A phenylalanine closes the chain of the antitoxin ParD1/3/4 from Bacteroidota, marking one end of a long, mostly helical site where hydrophobic side chains mix with lysines. An 82-residue minibinder lies along it as two helices joined by a loop. Every structure and binding effect described here is computed, and none is measured.

The target sequence is: MAKNTSILLGGHFDDFISEQIKSGKYSSASVIIRNALRLFEYKESRKTELINELKKEKNLDLLKILIVKNF

The binder starts as: SSEEEEEELERRAAELADRIVEQAANIQFIEALIEVLEEWKEEGELDAEEIEALIRFLEQAREAAERRLERLIREFARVLSQ

Co-folded model of the target and the binder:
């Protein structure tokens, strides 16, 4: 409970973004948020493809490379 | 001018949104990698201690990304409140 006093993990992020879109109070902000969500969906699709490649074979070397390149 | 200030805030909000997306995507990718590693560990064909070390590294990377995401969301909310 205390470790997430400001922001919940992925769930809170999604709720915050959804509230900003629903408000409509900042129409430019609504466009920014929609574009960010579309980019997020695209990035998730690309990463899902990489995960599927890993699952086809137990390629630990590839997984280590992905870790080094991204983190 | 007031128009210039508003345009600057919008530009900054767009930049923050891009960074938020990047961190959120990284966190989900890390979680997916951990899930793969846990599955490989359970199958027993690979060195479990090496897999566990990778999982521990990824957990630390996730925590760092979560802290960055929290800071970014706070700043984004601050910009939007102006």
């Amino acid at each position: 409970m205390a470790k997430n006093t400001s922001i919940l993990l992925g769930g809170h992020f999604d709720d915050f973004i959804s509230e900003q879109i629903k408000s409509g109070k900042y129409s430019s902000a609504s466009v920014i948020i929609r574009n960010a969500l579309r980019l997020f969906e695209y990035k998730e699709s690309r990463k899902t493809e990489l995960i599927n490649e890993l699952k086809k074979e137990k390629n630990l070397d590839l997984l280590k490379i992905l870790i080094v390149k991204n983190f | 001018s007031s128009e210039e200030e508003e345009e600057e805030l919008e530009r900054r909000a767009a930049e923050l949104a891009d960074r938020i997306v990047e961190q959120a995507a990284n966190i989900q990718f890390i979680e997916a990698l951990i899930e793969v590693l846990e599955e490989w560990k359970e199958e027993g064909e690979l060195d479990a201690e090496e897999i566990e070390a990778l999982i521990r590294f990824l957990e630390q990377a996730r925590e760092a990304a979560e802290r960055r995401l929290e800071r970014l969301i706070r700043e984004f909310a601050r910009v939007l409140s102006q």

Each step edits the binder in the best design so far and is compared with that design.

What happens with F29Y and E45W? In the binder's first helix, Phe29 nestles among target Lys47, Leu50, Ile51, Asn70 and the terminal Phe71, while loop residue Glu45 forms a salt bridge with target Lys58. The pair is computed to be very unfavorable, and no reliable complex emerges. A hydroxyl in a largely greasy pocket and a lost charge pair are both plausible causes.

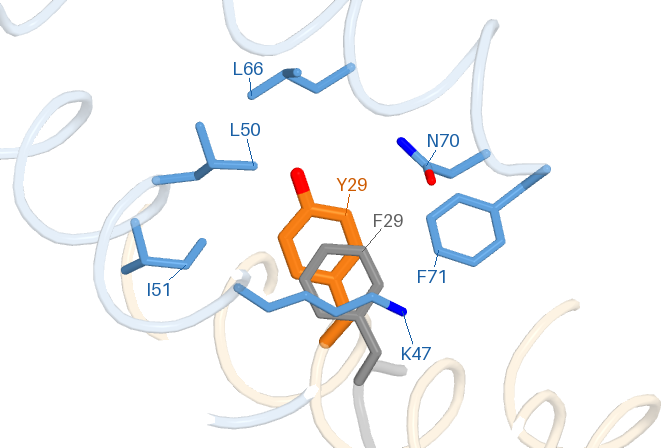
F29Y near target Lys47, Leu50, Ile51 and Phe71, with the old side chain gray, the new one orange and target residues blue. Throughout, dashed lines are the polar contacts of just the one model drawn; the description keeps to bonds found in a majority of the models.

How do F29T and L80F fare? Phe29 has those same partners, and Leu80, late in the second helix, only grazes target Gln20 and Ala29. The variant scores far below the starting design and cannot be placed with confidence. Threonine is probably too small to replace the ring, though L80F may contribute.

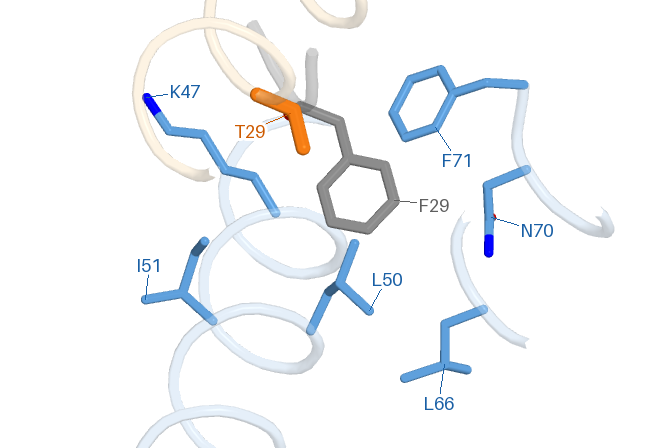
F29T beside target Lys47, Leu50, Ile51 and Phe71.

What about A25G with I73P? Ala25 touches target Phe40 and Lys43 and makes a backbone hydrogen bond to Lys47, while Ile73 meets target Phe13. This design badly underperforms in silico, with no dependable binding mode. Glycine and proline both tend to destabilize helices, and here each helix receives one.

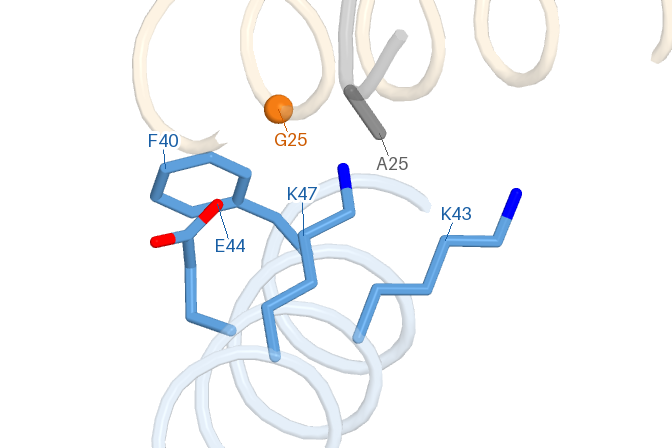
A25G facing target Phe40, Lys43, Glu44 and Lys47.

Where do E45K and E50S lead? Glu45 pairs with target Lys58, and Glu50, in the second helix, with target Lys64. The edits are predicted to diminish binding sharply, leaving the binder's placement uncertain. Two acids are removed and a positive charge is added, which likely suits this lysine-rich stretch poorly.

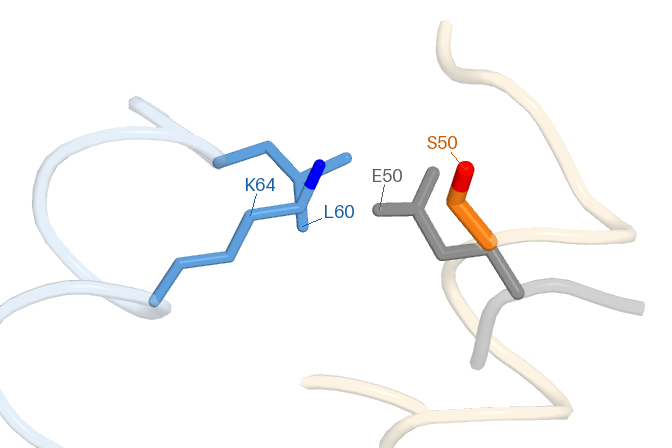
E50S next to target Leu60 and Lys64.

What do W40Q and F57I do? Trp40, late in the first helix, spans target Leu54, Lys58, Asn59, Leu60 and Leu63, and Phe57 rests on target Ile67. The result scores far below the starting design, without a trustworthy complex. Giving up two aromatic rings presumably costs too much hydrophobic surface.

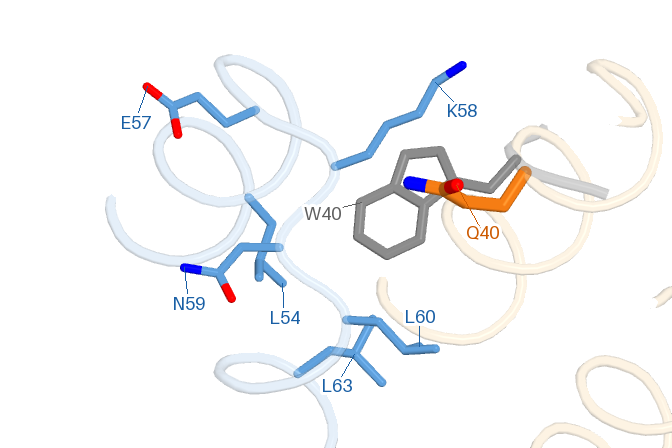
W40Q, overlaid on the earlier design's pose, among target Leu54, Lys58, Leu60 and Leu63.

How does the binder take A24T and N26E? Ala24 sits against target Phe40, while Asn26 hydrogen-bonds to target Lys47 and touches Phe71. The combination is computed to be strongly unfavorable, and the docking becomes unreliable. Branched threonine may crowd Phe40, but its effect cannot be separated from the glutamate's.

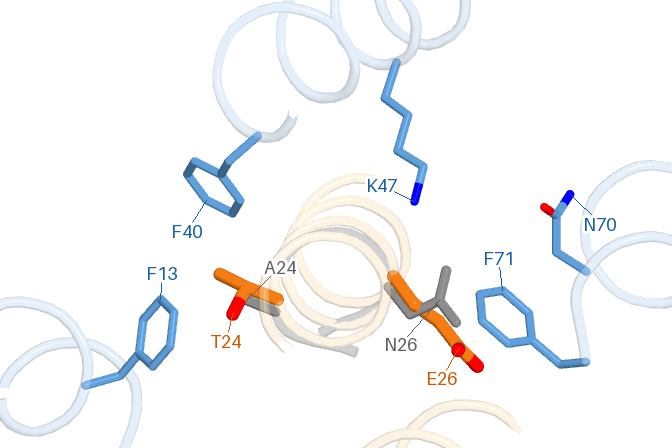
N26E and A24T, overlaid on the earlier design's pose, near target Phe40, Lys47 and Phe71.

What follows from A32L and E66R? Ala32 contacts target Ile51, whereas Glu66, in the second helix, has no lasting partner on the target. The variant underperforms heavily in silico and yields no convincing complex. Leucine may not fit where a methyl group does, and the charge reversal could also matter.

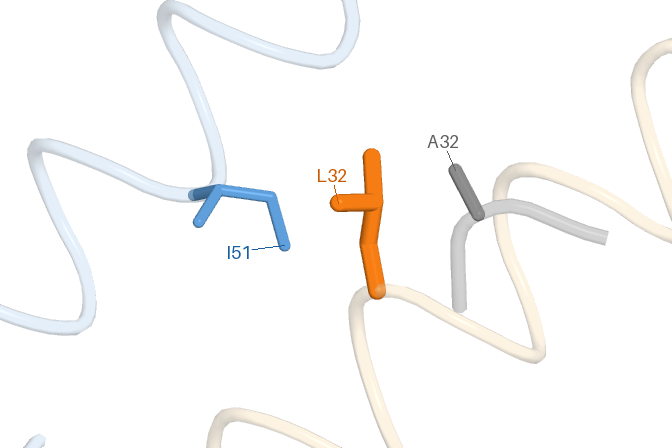
A32L opposite target Ile51.

And D18G with L37M? Both lie in the first helix, where Asp18 brushes target Leu39 and Leu37 leans on target Leu63. Predicted binding is essentially unchanged, so the starting design stays. Gly18 makes no steady contact, and Met37 still reaches Leu63, probably because methionine resembles leucine in size and greasiness.

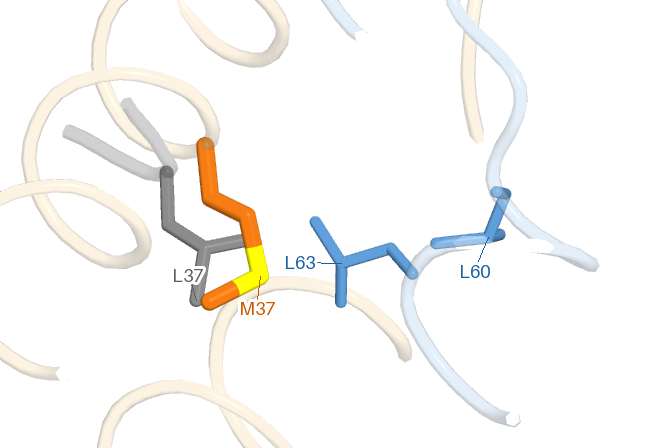
L37M beside target Leu60 and Leu63.

What comes of F29W and L80I? Phe29 occupies the patch between target Lys47 and Phe71, and Leu80 skims target Gln20 and Ala29. The variant scores below the starting design. Yet Trp29 keeps the old partners and adds target Leu66, while Ile80 meets target Phe16, Gln20 and Tyr26, with a backbone hydrogen bond to the last. Elsewhere, binder Val21, Ala24 and Ala25 lose touch with target Leu39, Phe40 and Lys43, respectively. The larger ring may shift the first helix, trading one set of contacts for another.

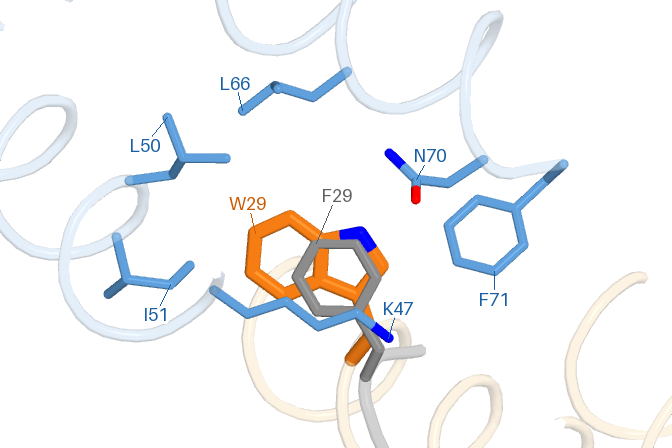
F29W among target Lys47, Leu50, Ile51, Leu66 and Phe71.

How do Q28R and L80M compare? Gln28, in the first helix, lies against target Phe40 and Glu44, and Leu80 has only its faint contacts with target Gln20 and Ala29. The pair is predicted to boost binding, and both edits are carried forward. Arg28 keeps its predecessor's neighbors, reaches target Leu8 and forms a salt bridge with Glu44. Met80 settles against target Tyr26 and Ala29. The new charge pair is an appealing explanation, although methionine may share the credit.

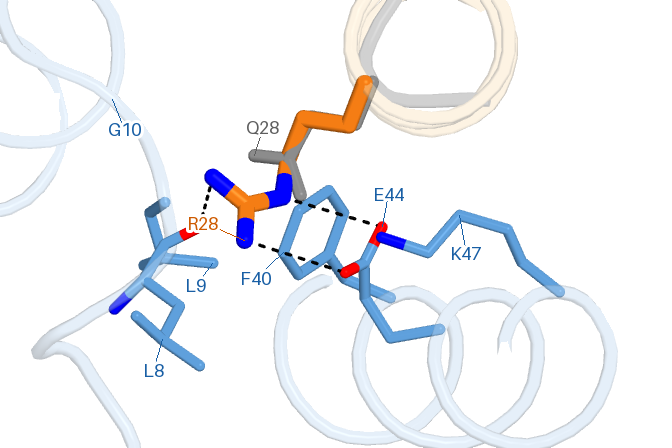
Q28R near target Leu8, Phe40 and Glu44.

What is the effect of R28P and E50F? Arg28 touches target Leu8 and Phe40 and bridges to Glu44, and Glu50 bridges to target Lys64. The variant falls far below the best design so far in computed score. Pro28 hardly reaches Glu44, while Phe50 lies against target Leu60 and Lys64. Binder Ala25 gains a contact, but binder Glu10, Ile20 and Leu54 each lose some packing. Two lost salt bridges and a mid-helix proline likely outweigh the added ring.

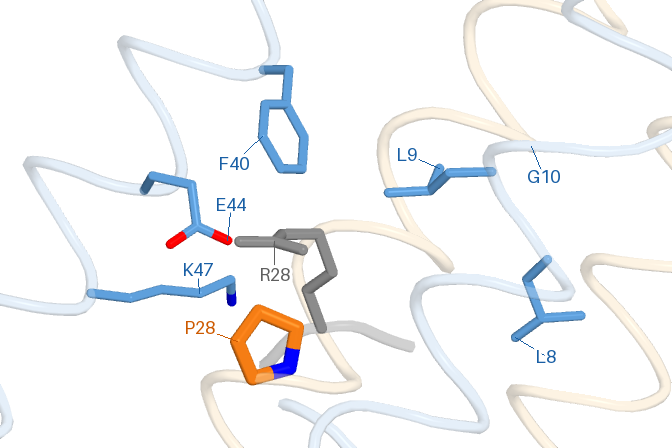
R28P facing target Leu8, Phe40 and Glu44.

What if the edits are E10K and F29H? Early in the first helix, Glu10 hydrogen-bonds to target Ser28, while Phe29 now contacts target Lys47, Ile51 and Phe71. The change is computed to be highly unfavorable, with no credible placement. Lysine cannot accept a hydrogen bond as glutamate does, and histidine is more polar than phenylalanine, so either could be responsible.

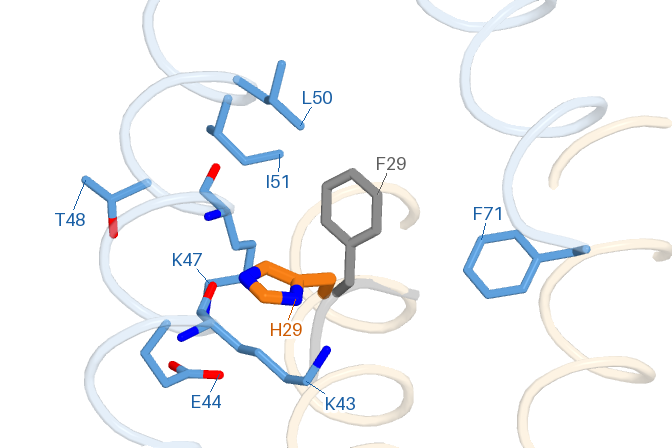
F29H, overlaid on the earlier design's pose, near target Lys47, Ile51 and Phe71.

How does A24T fare alongside L37W? Ala24 meets target Phe40, and Leu37 meets target Leu63. Predicted binding drops steeply, and the complex is poorly defined. Tryptophan may be too bulky for a spot that accepts methionine. A24T also comes under suspicion, having now appeared in two large losses, though never alone.

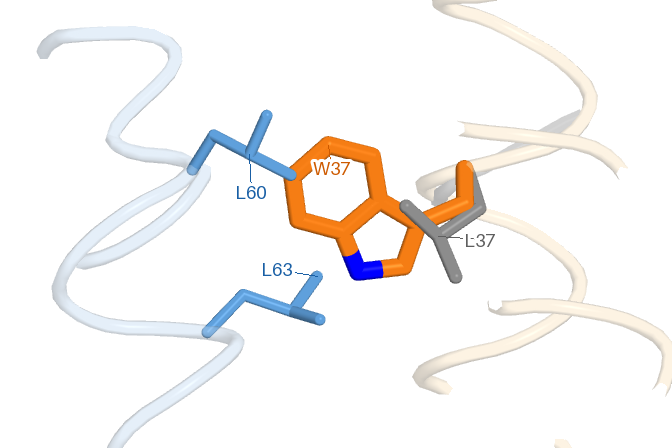
L37W, overlaid on the earlier design's pose, beside target Leu60 and Leu63.

Where do D18N and V21A take the design? Asp18 has slight contact with target Leu39, and Val21, about a turn later, touches target Ala36, Leu39, Phe40 and Lys43. The variant outperforms the best design so far in silico and replaces it. Asn18 now rests against Leu39, and Ala21 keeps all the old partners except Lys43. A neutral amide may suit the leucine better than an acid, and alanine may let the helix sit more comfortably.

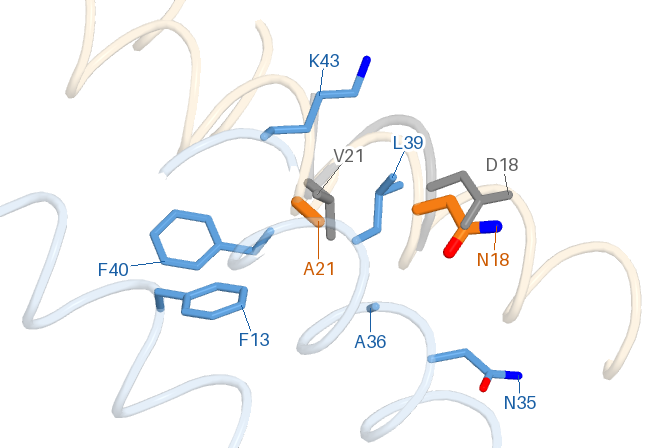
V21A and D18N across from target Ala36, Leu39, Phe40 and Lys43.

What do A25V and N26D bring? Ala25 contacts target Phe40 and Lys43, and Asn26 hydrogen-bonds to target Lys47. The pair is computed to be favorable and is kept. Val25 extends its reach to target Glu44 and Lys47, while Asp26 gives up the hydrogen bond and touches target Phe71. Binder Glu22 gains a salt bridge with target Lys43, although binder Ala21, Val36 and Glu50 each shed a contact. Valine probably fills spare room, and the extra acid may suit the nearby lysines.

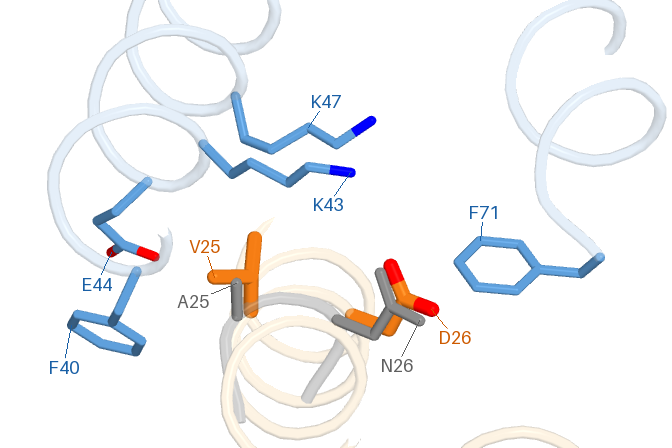
A25V and N26D near target Phe40, Lys43, Glu44, Lys47 and Phe71.

What happens when V25A and R28Q restore two starting residues? Val25 touches target Phe40, Lys43, Glu44 and Lys47, and Arg28 contacts Phe40 and bridges to Glu44. The reversal is predicted to diminish binding. Ala25 retains only Phe40, and Gln28 touches target Leu9 and holds Glu44 by a hydrogen bond instead. A new salt bridge from binder Asp26 to target Lys47 apparently does not compensate. This supports valine and arginine as a pair, without showing which matters more.

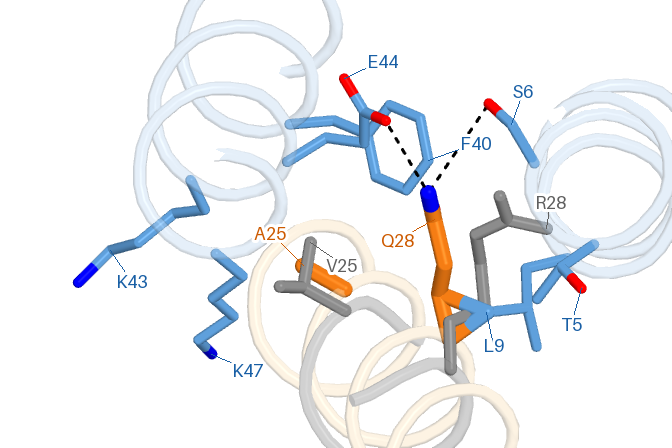
R28Q and V25A beside target Leu9, Phe40, Glu44 and Lys47.

How do A32D and L58I turn out? Ala32 faces target Ile51, and Leu58, in the second helix, touches target Ile67 and Phe71. The variant scores below the best design so far. Asp32 still meets Ile51, while Ile58 keeps only Ile67. Binder Ala61 picks up target Phe71, and Arg28 loses its close packing with target Glu44. Setting a charge against isoleucine is probably costly, and the altered branching at position 58 may add to the loss.

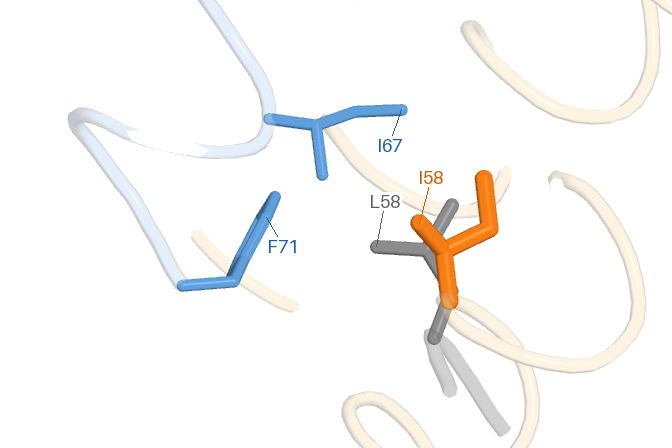
L58I next to target Ile67 and Phe71.

The best design overall carries D18N, V21A, A25V, N26D, Q28R and L80M. It scores far above the start and has a confidently predicted interface.

Its sequence is: SSEEEEEELERRAAELANRIAEQAVDIRFIEALIEVLEEWKEEGELDAEEIEALIRFLEQAREAAERRLERLIREFARVMSQ

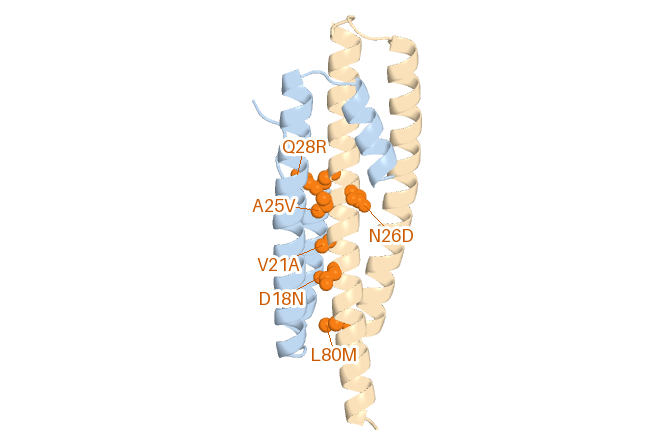
The whole final complex, with the target pale blue, the binder pale orange and side chains that differ from the start as orange spheres.

Because the edits come in pairs, lessons about single positions remain inferences. The predictions favor a binder whose first helix carries most of the interface, with alanines at 21 and 24 and valine at 25 around target Phe40. Phenylalanine at 29 suits the patch framed by target Leu50, Ile51 and Phe71, and alanine at 32 suits target Ile51. Farther along, leucine or methionine at 37 meets target Leu63, binder Trp40 covers target Leu54 through Leu63, and binder Phe57 and Leu58 shelter target Ile67.

Around this core, the predictions favor matched polar partners: binder Arg28 for target Glu44, binder Glu10 for target Ser28, and binder glutamates at 22, 45 and 50 for target Lys43, Lys58 and Lys64. They weigh against prolines within the helices, added bulk at binder positions 24 and 32, a charge facing target Ile51, removal of the acids that meet the target's lysines, and each replacement tried for binder Phe29.